# Side-chain changes in a minibinder against a Roadblock/LAMTOR2 domain

The binder covers a surface of the target, a Roadblock/LAMTOR2 domain-containing protein, where a largely hydrophobic helix face lies beside an exposed β-strand. This 74-residue minibinder pairs its own strand with the target's and lays two helices against the helix face. All structures and binding effects here are computed rather than measured, and they may be mistaken.

Target sequence: MLSIPTRKRTAPTQLLQLAKAEAHNILMNTRGVDFVMICSSDGFELGTVSHKNHHNTTKLAAVSSSILAMVTAFLKEIQLTGCNNITLDADNGKAILTAIPAVHYPMVMVTLSNKEVLLGQLLYSLKKASQTIAEADGE

Starting binder: SLKLDVDIDPKGVDVEEIRKRAEKFFKNMKKDMNKFFEENDVSEEEKKIYESIFEQLKEASDELIEELREAKNQ

Modelled complex:
Amino acid sequence: MLSIPTRKRTAPTQLLQLAKAEAHNILMNTRGVDFVMICSSDGFELGTVSHKNHHNTTKLAAVSSSILAMVTAFLKEIQLTGCNNITLDADNGKAILTAIPAVHYPMVMVTLSNKEVLLGQLLYSLKKASQTIAEADGE
Amino acid sequence: SLKLDVDIDPKGVDVEEIRKRAEKFFKNMKKDMNKFFEENDVSEEEKKIYESIFEQLKEASDELIEELREAKNQ
Repeated sequence: MLSIPTRKRTAPTQLLQLAKAEAHNILMNTRGVDFVMICSSDGFELGTVSHKNHHNTTKLAAVSSSILAMVTAFLKEIQLTGCNNITLDADNGKAILTAIPAVHYPMVMVTLSNKEVLLGQLLYSLKKASQTIAEADGE
Repeated sequence: SLKLDVDIDPKGVDVEEIRKRAEKFFKNMKKDMNKFFEENDVSEEEKKIYESIFEQLKEASDELIEELREAKNQ
């Protein structure tokens, strides 16, 4: 007998533990990064690691998922696929939105950094982390 | 500024069709955003955030189209 799952906007515990570990590695191993958050594709915070306390994680998760959805809709309209990263440059730092294309539990990684971060190294680390998490979700 | 990291094969794209579709998308998205703001009583601060991202995406679209155009010329 199949039970009908009432899935909250979450992911399995082991997948979340892996995602948080990958976020932690980025925070600790990338100079200039001060905050990494994992969100569901629906815009709900699933885990956060930071050097500082950030009080607006709920709003950040919602805005970040909205930005990714907007970009995804744009790419679909122009018949392109696959957005790896969205980088937002601000006067005081950068926000990087990285898609985690897990088949069953797609997520978004939100990274906040200062202006001095070595962006190429950060983007490579984010891509590697995203691949690790997505592979753990299936196949 | 907003930058998109996407995988694109420039030889397989019709740049003028992409430009036309992008123009249509932003016209329609602007209408939909304004309607959403009206229907949901969105604060002025929230409107500014979404409008700023909309404009940055338009700029990123223009840059993408120009890059595709340059790639086809070579």

Each trial modifies the best design so far and is compared with it.

## Trial 1: I53Y

Ile53, in the binder's second helix, rests against target Ile67 and Met70. With tyrosine here, the design ranks lower. No reliable bound structure emerges, possibly because the larger, polar-tipped ring fits poorly on this hydrophobic patch.

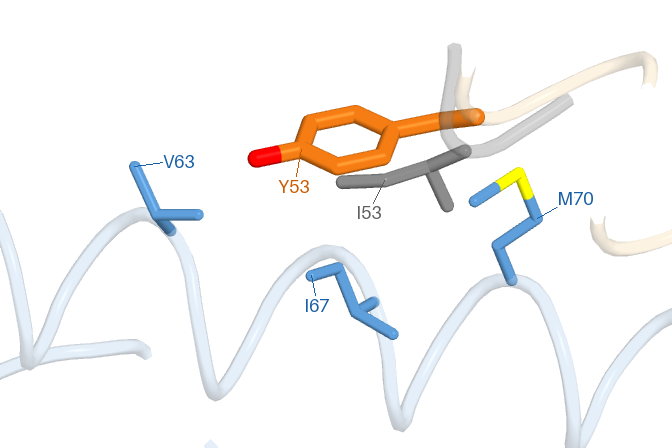
I53Y, with the old side chain in gray, the new one in orange and target Val63, Ile67 and Met70 in blue. Here and below, any dashes link polar atoms that lie close in one sampled model; the text counts only contacts that most of the models share.

## Trial 2: L2I/S61F

Leu2, on the binder's strand, contacts target Ile86 and Leu88, while Ser61 in the second helix meets target Phe74. The pair ranks far worse, and its placement on the target is uncertain. Isoleucine branches closer to the backbone and phenylalanine adds much bulk, so either could upset the fit.

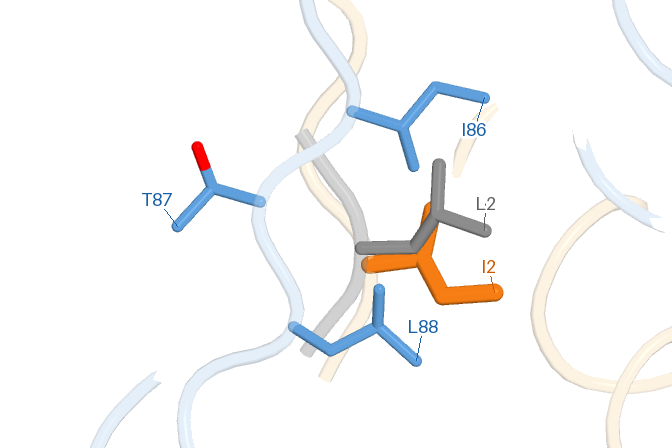
L2I beside target Ile86, Thr87 and Leu88.

## Trial 3: F26L

Phe26, in the binder's first helix, lies against target Phe74. The calculation disfavors leucine. It still reaches Phe74, but binder Arg21 loses contact with target Ile78, and binder Leu57 with target Met70. The full aromatic ring may help position both helices.

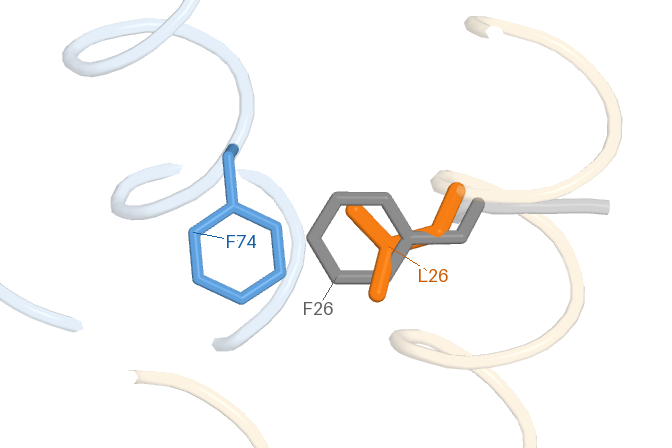
F26L next to target Phe74.

## Trial 4: I49K/S61A

In the second helix, Ile49 only grazes target Lys59 and Val63, and Ser61 touches target Phe74. This variant ranks worse and yields no dependable complex. The new lysine might repel Lys59, or the serine hydroxyl might be missed; the trial cannot separate these effects.

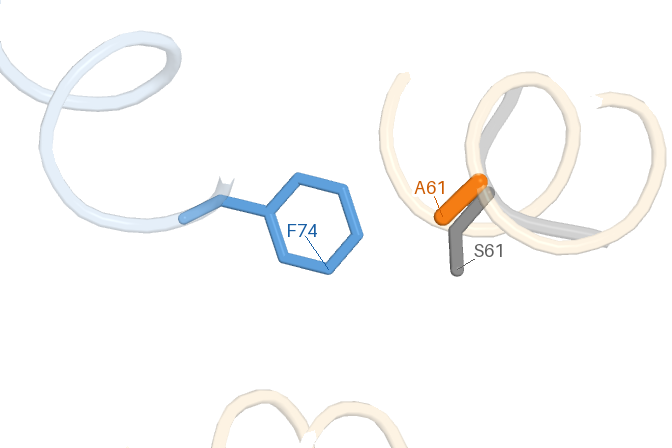
S61A and target Phe74.

## Trial 5: V6A

Val6, in the loop after the binder's strand, nestles against target Leu75 and Cys83. Alanine is predicted to diminish binding. It keeps Cys83 but loses Leu75, and binder Leu57 parts from target Met70. A lone methyl group is probably too short for this site.

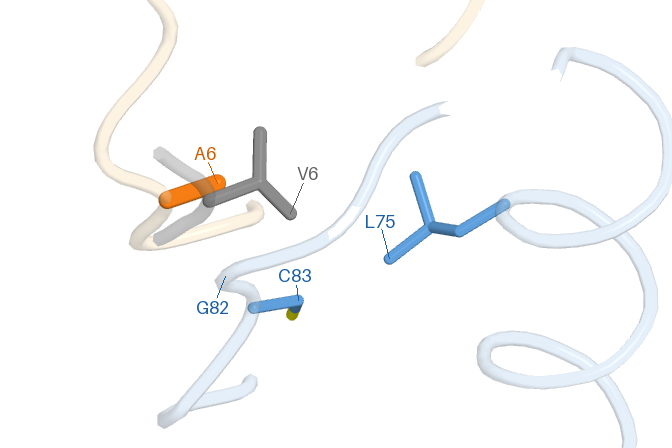
V6A near target Leu75, Gly82 and Cys83.

## Trial 6: L2M/L64W

Binder Leu2 sits on target Ile86 and Leu88, while Leu64, in the second helix, scarcely reaches target Ile78 and Leu80. Together the changes rank lower. Met2 keeps the same partners, and Trp64 now presses against Ile78 and Leu80, so the contacts do not explain the decline.

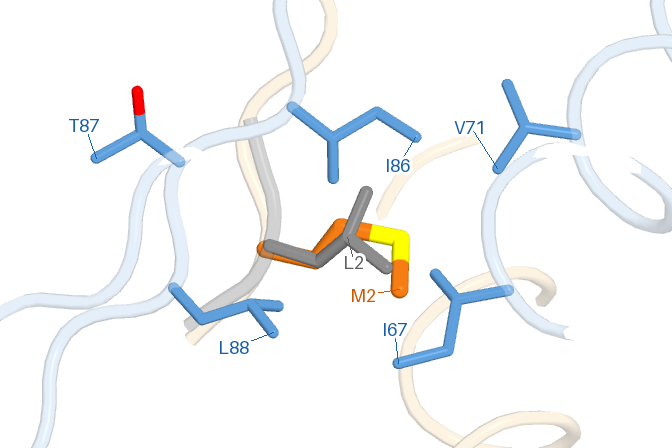
L2M among target Ile67, Val71, Ile86, Thr87 and Leu88.

## Trial 7: L2M

Here only Leu2, the neighbor of target Ile86 and Leu88, is replaced. The design ranks higher, and L2M is carried forward. Methionine touches the same two residues, and a salt bridge appears elsewhere between binder Glu45 and target Lys59. A flexible, unbranched chain may settle more easily against the target strand. The comparison also points to L64W as the liability in trial 6, despite its added contact.

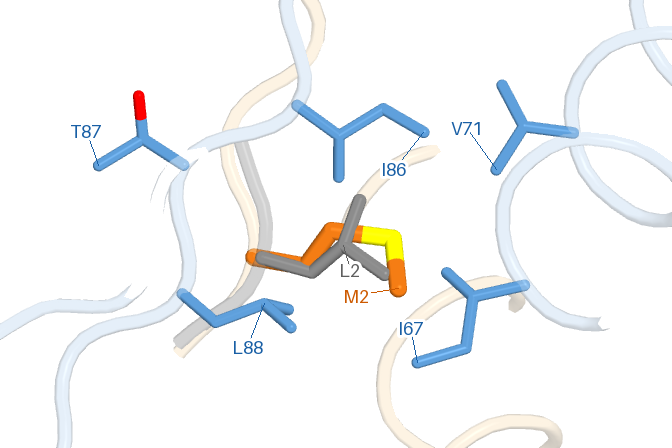
L2M with target Ile67, Val71, Ile86, Thr87 and Leu88.

## Trial 8: E46K

Glu46, in the second helix, makes marginal contact with target Lys59. Reversing its charge is disfavored by the calculation. Lys46 finds no stable partner, and binder Tyr50 leaves target Ser66, although binder Leu4 and Arg21 gain contacts with target Phe74 and Gln79, respectively. Repulsion from Lys59 is a plausible cause.

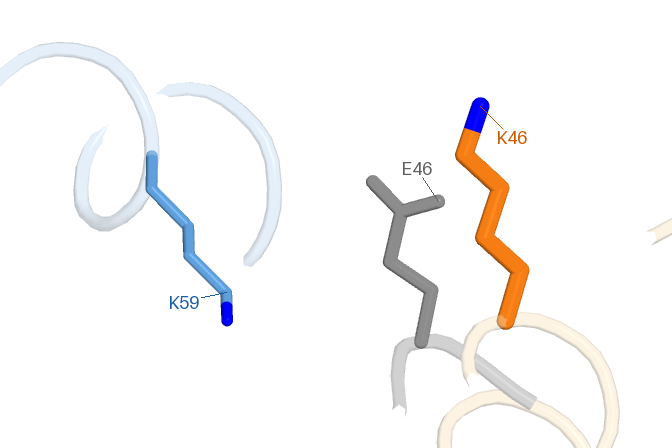
E46K and target Lys59.

## Trial 9: K3R

Binder Lys3 pairs with target Thr87 through backbone hydrogen bonding. With arginine the design ranks about the same, and the change is not kept. The pairing persists, and binder Leu4 picks up target Phe74. A backbone interaction is probably indifferent to which long, positive side chain is attached.

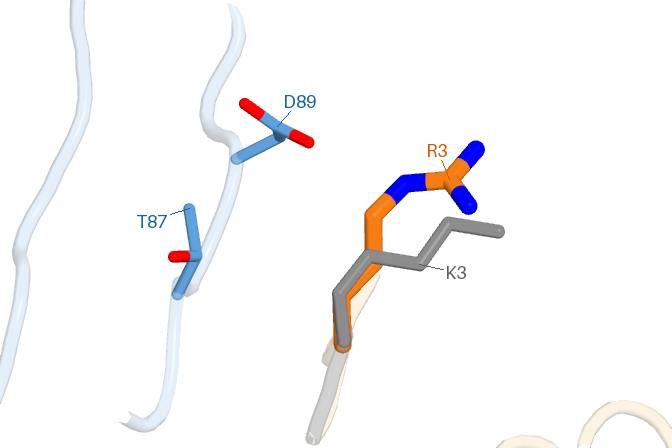
K3R alongside target Thr87 and Asp89.

## Trial 10: V6L

Binder Val6 contacts target Leu75 and Cys83. Leucine is predicted to boost binding, and V6L joins L2M in the best design so far. Leu6 has the same partners, while the salt bridge from binder Glu45 to target Lys59 disappears. Taken with the alanine result, this suggests that a longer hydrophobic side chain fills the site more completely.

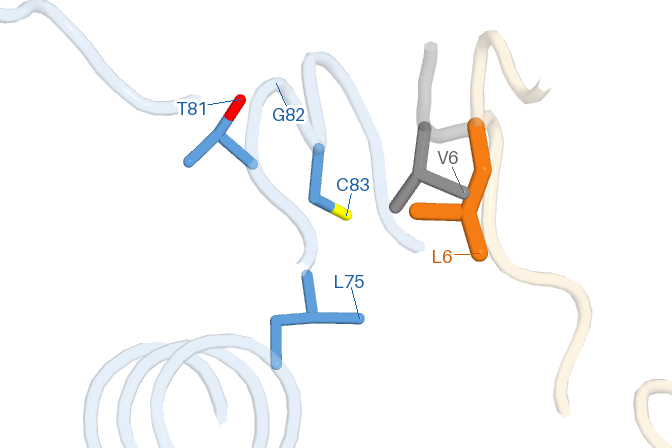
V6L near target Leu75, Thr81, Gly82 and Cys83.

## Trial 11: R21L/A22F

In the first helix, Arg21 lies along target Glu77, Ile78 and Gln79, forming a salt bridge with Glu77 and a hydrogen bond to its backbone. Binder Ala22 just brushes target Phe74 and Ile78. The double change ranks far lower, with no trustworthy bound arrangement. Leucine cannot supply arginine's polar interactions, and phenylalanine may crowd the interface; either or both could be responsible.

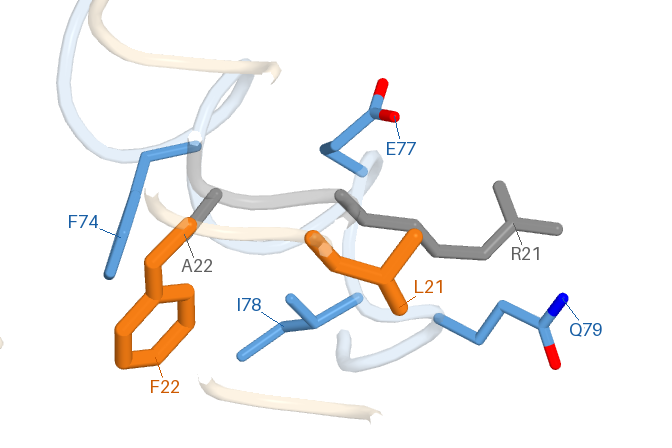
R21L/A22F facing target Phe74, Glu77, Ile78 and Gln79.

## Trial 12: A22P

Binder Ala22, at the fringe of target Phe74 and Ile78, becomes proline. The calculation strongly disfavors it. The binder shifts, with Pro22 meeting target Glu77 and Leu6 reaching target Val71. The strand pairing slips too: binder Lys3 bonds to target Asp89 instead of Thr87, which now pairs with binder Asp5. Proline lacks the amide hydrogen that a helix needs, and a resulting distortion may spread across the interface.

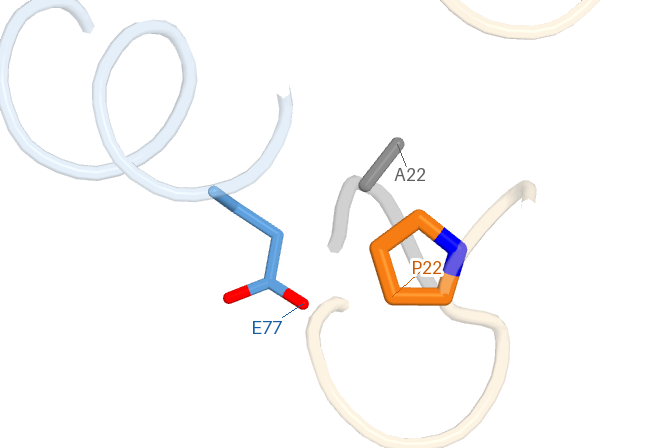
A22P near target Glu77, with the old binder laid onto the new pose.

## Trial 13: M2Q

Binder Met2 leans on target Ile86 and Leu88. Glutamine ranks much worse and leaves the binding mode unresolved. The two side chains are similar in length, so the likely problem is a polar amide in hydrophobic surroundings.

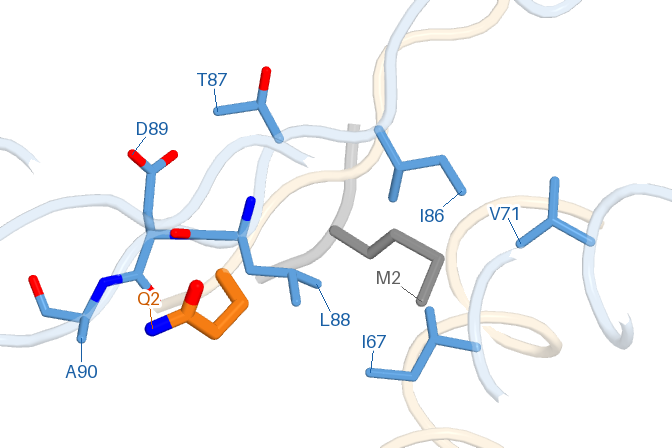
M2Q laid onto the earlier design's pose, with target residues including Ile67, Val71, Ile86 and Leu88.

## Trial 14: M29Q/Y50T

Met29, in the first helix, touches target Met70, and Tyr50, in the second, touches target Ser66. The pair is favored by the calculation, and both changes are kept. Gln29 and Thr50 only skim Met70, but other binder residues engage: Phe54 with Met70, Ile49 with target Val63, and Glu45 in a salt bridge with target Lys59. Removing bulk may let the second helix sit closer, though neither change can be credited alone.

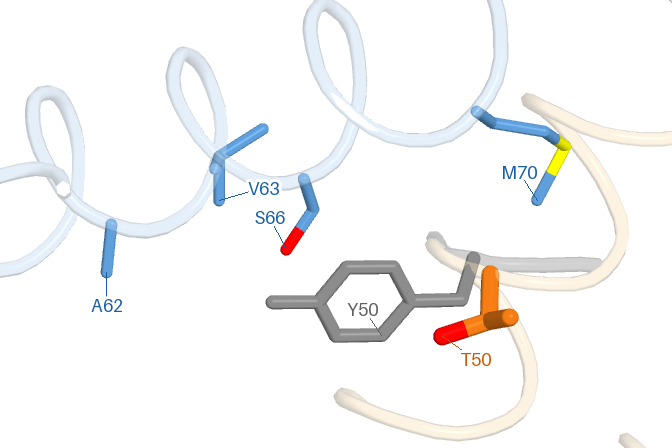
Y50T beside target Ala62, Val63, Ser66 and Met70.

## Trial 15: S61P

Binder Ser61 abuts target Phe74. Proline is predicted to diminish binding sharply, and the binder cannot be placed with confidence. Disruption of the second helix is the likely reason.

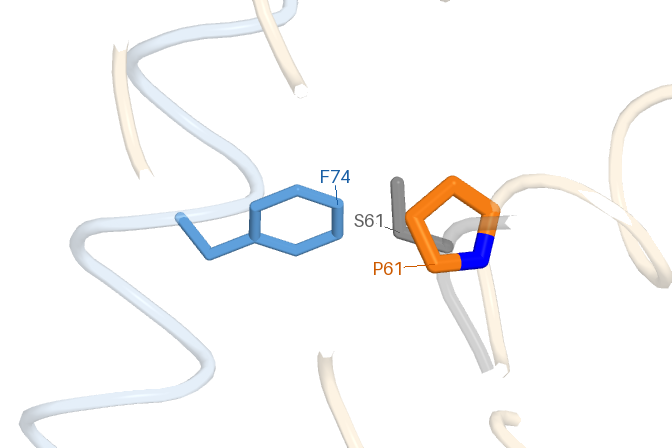
S61P next to target Phe74.

## Trial 16: S61T

The same serine beside target Phe74 becomes threonine, one methyl group larger. The design ranks far lower. Thr61 retains Phe74, but binder Arg21 loses its packing and salt bridge with target Glu77, and binder Phe25 loses target Ala73. The space may be so tight that an extra branch displaces the neighboring helix.

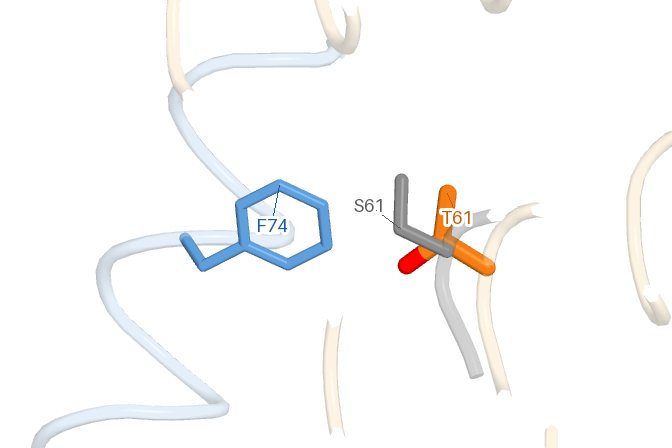
S61T next to target Phe74.

## Trial 17: A22F/T50F

Binder Ala22 lightly touches target Phe74 and Ile78, as binder Thr50 does target Met70. With phenylalanine at both positions, the design ranks much worse and gives no convincing complex. Either ring could be at fault, since light contact need not mean there is room to spare.

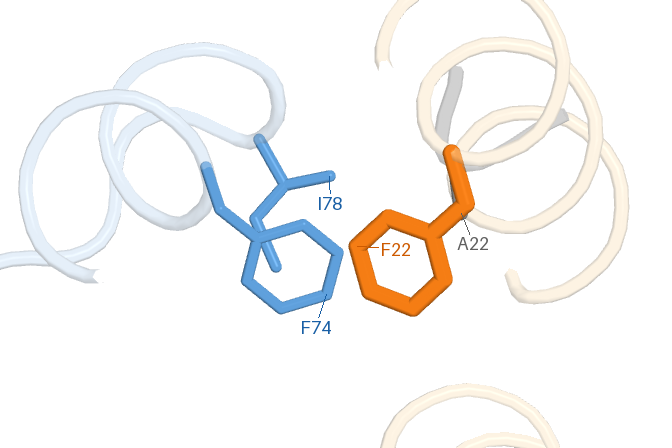
A22F with target Phe74 and Ile78.

## The resulting design: L2M/V6L/M29Q/Y50T

The best design overall comes from trial 14. It ranks far higher than the starting binder, and its interface is predicted with confidence.

Final binder: SMKLDLDIDPKGVDVEEIRKRAEKFFKNQKKDMNKFFEENDVSEEEKKITESIFEQLKEASDELIEELREAKNQ

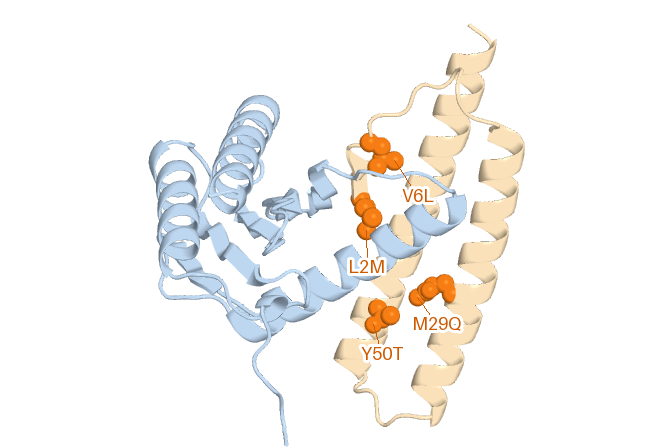
The final complex, with the target in pale blue, the binder in pale orange and side chains that differ from the start as orange spheres.

## What this target wants from a binder

The predictions favor a binder strand whose Ser1, Lys3 and Asp5 pair through their backbones with the target strand from Asn84 to Asp89. The alternating positions are hydrophobic: Met2 on target Ile86 and Leu88, Leu4 on target Val71, Phe74 and Ile86, and Leu6 on target Leu75 and Cys83. Methionine at position 2 and leucine at position 6 rank highest among the residues tried.

On the target helix, the favored design surrounds Phe74 with binder Phe25, Phe26, Leu57 and a small Ser61, and covers Met70 with binder Ile53, Phe54 and Leu57. Complementary charges flank this patch, with binder Arg21 at target Glu77 and binder Glu45 at target Lys59. Binder Gln29 and Thr50 are favored as a pair.

The predictions argue against helix prolines at binder positions 22 and 61, a polar residue at 2, smaller side chains at 6 and 26, and positive charge at 46. They also disfavor the added bulk tried at 53, 61 and 64, and possibly at 22, where it is tested only in combination.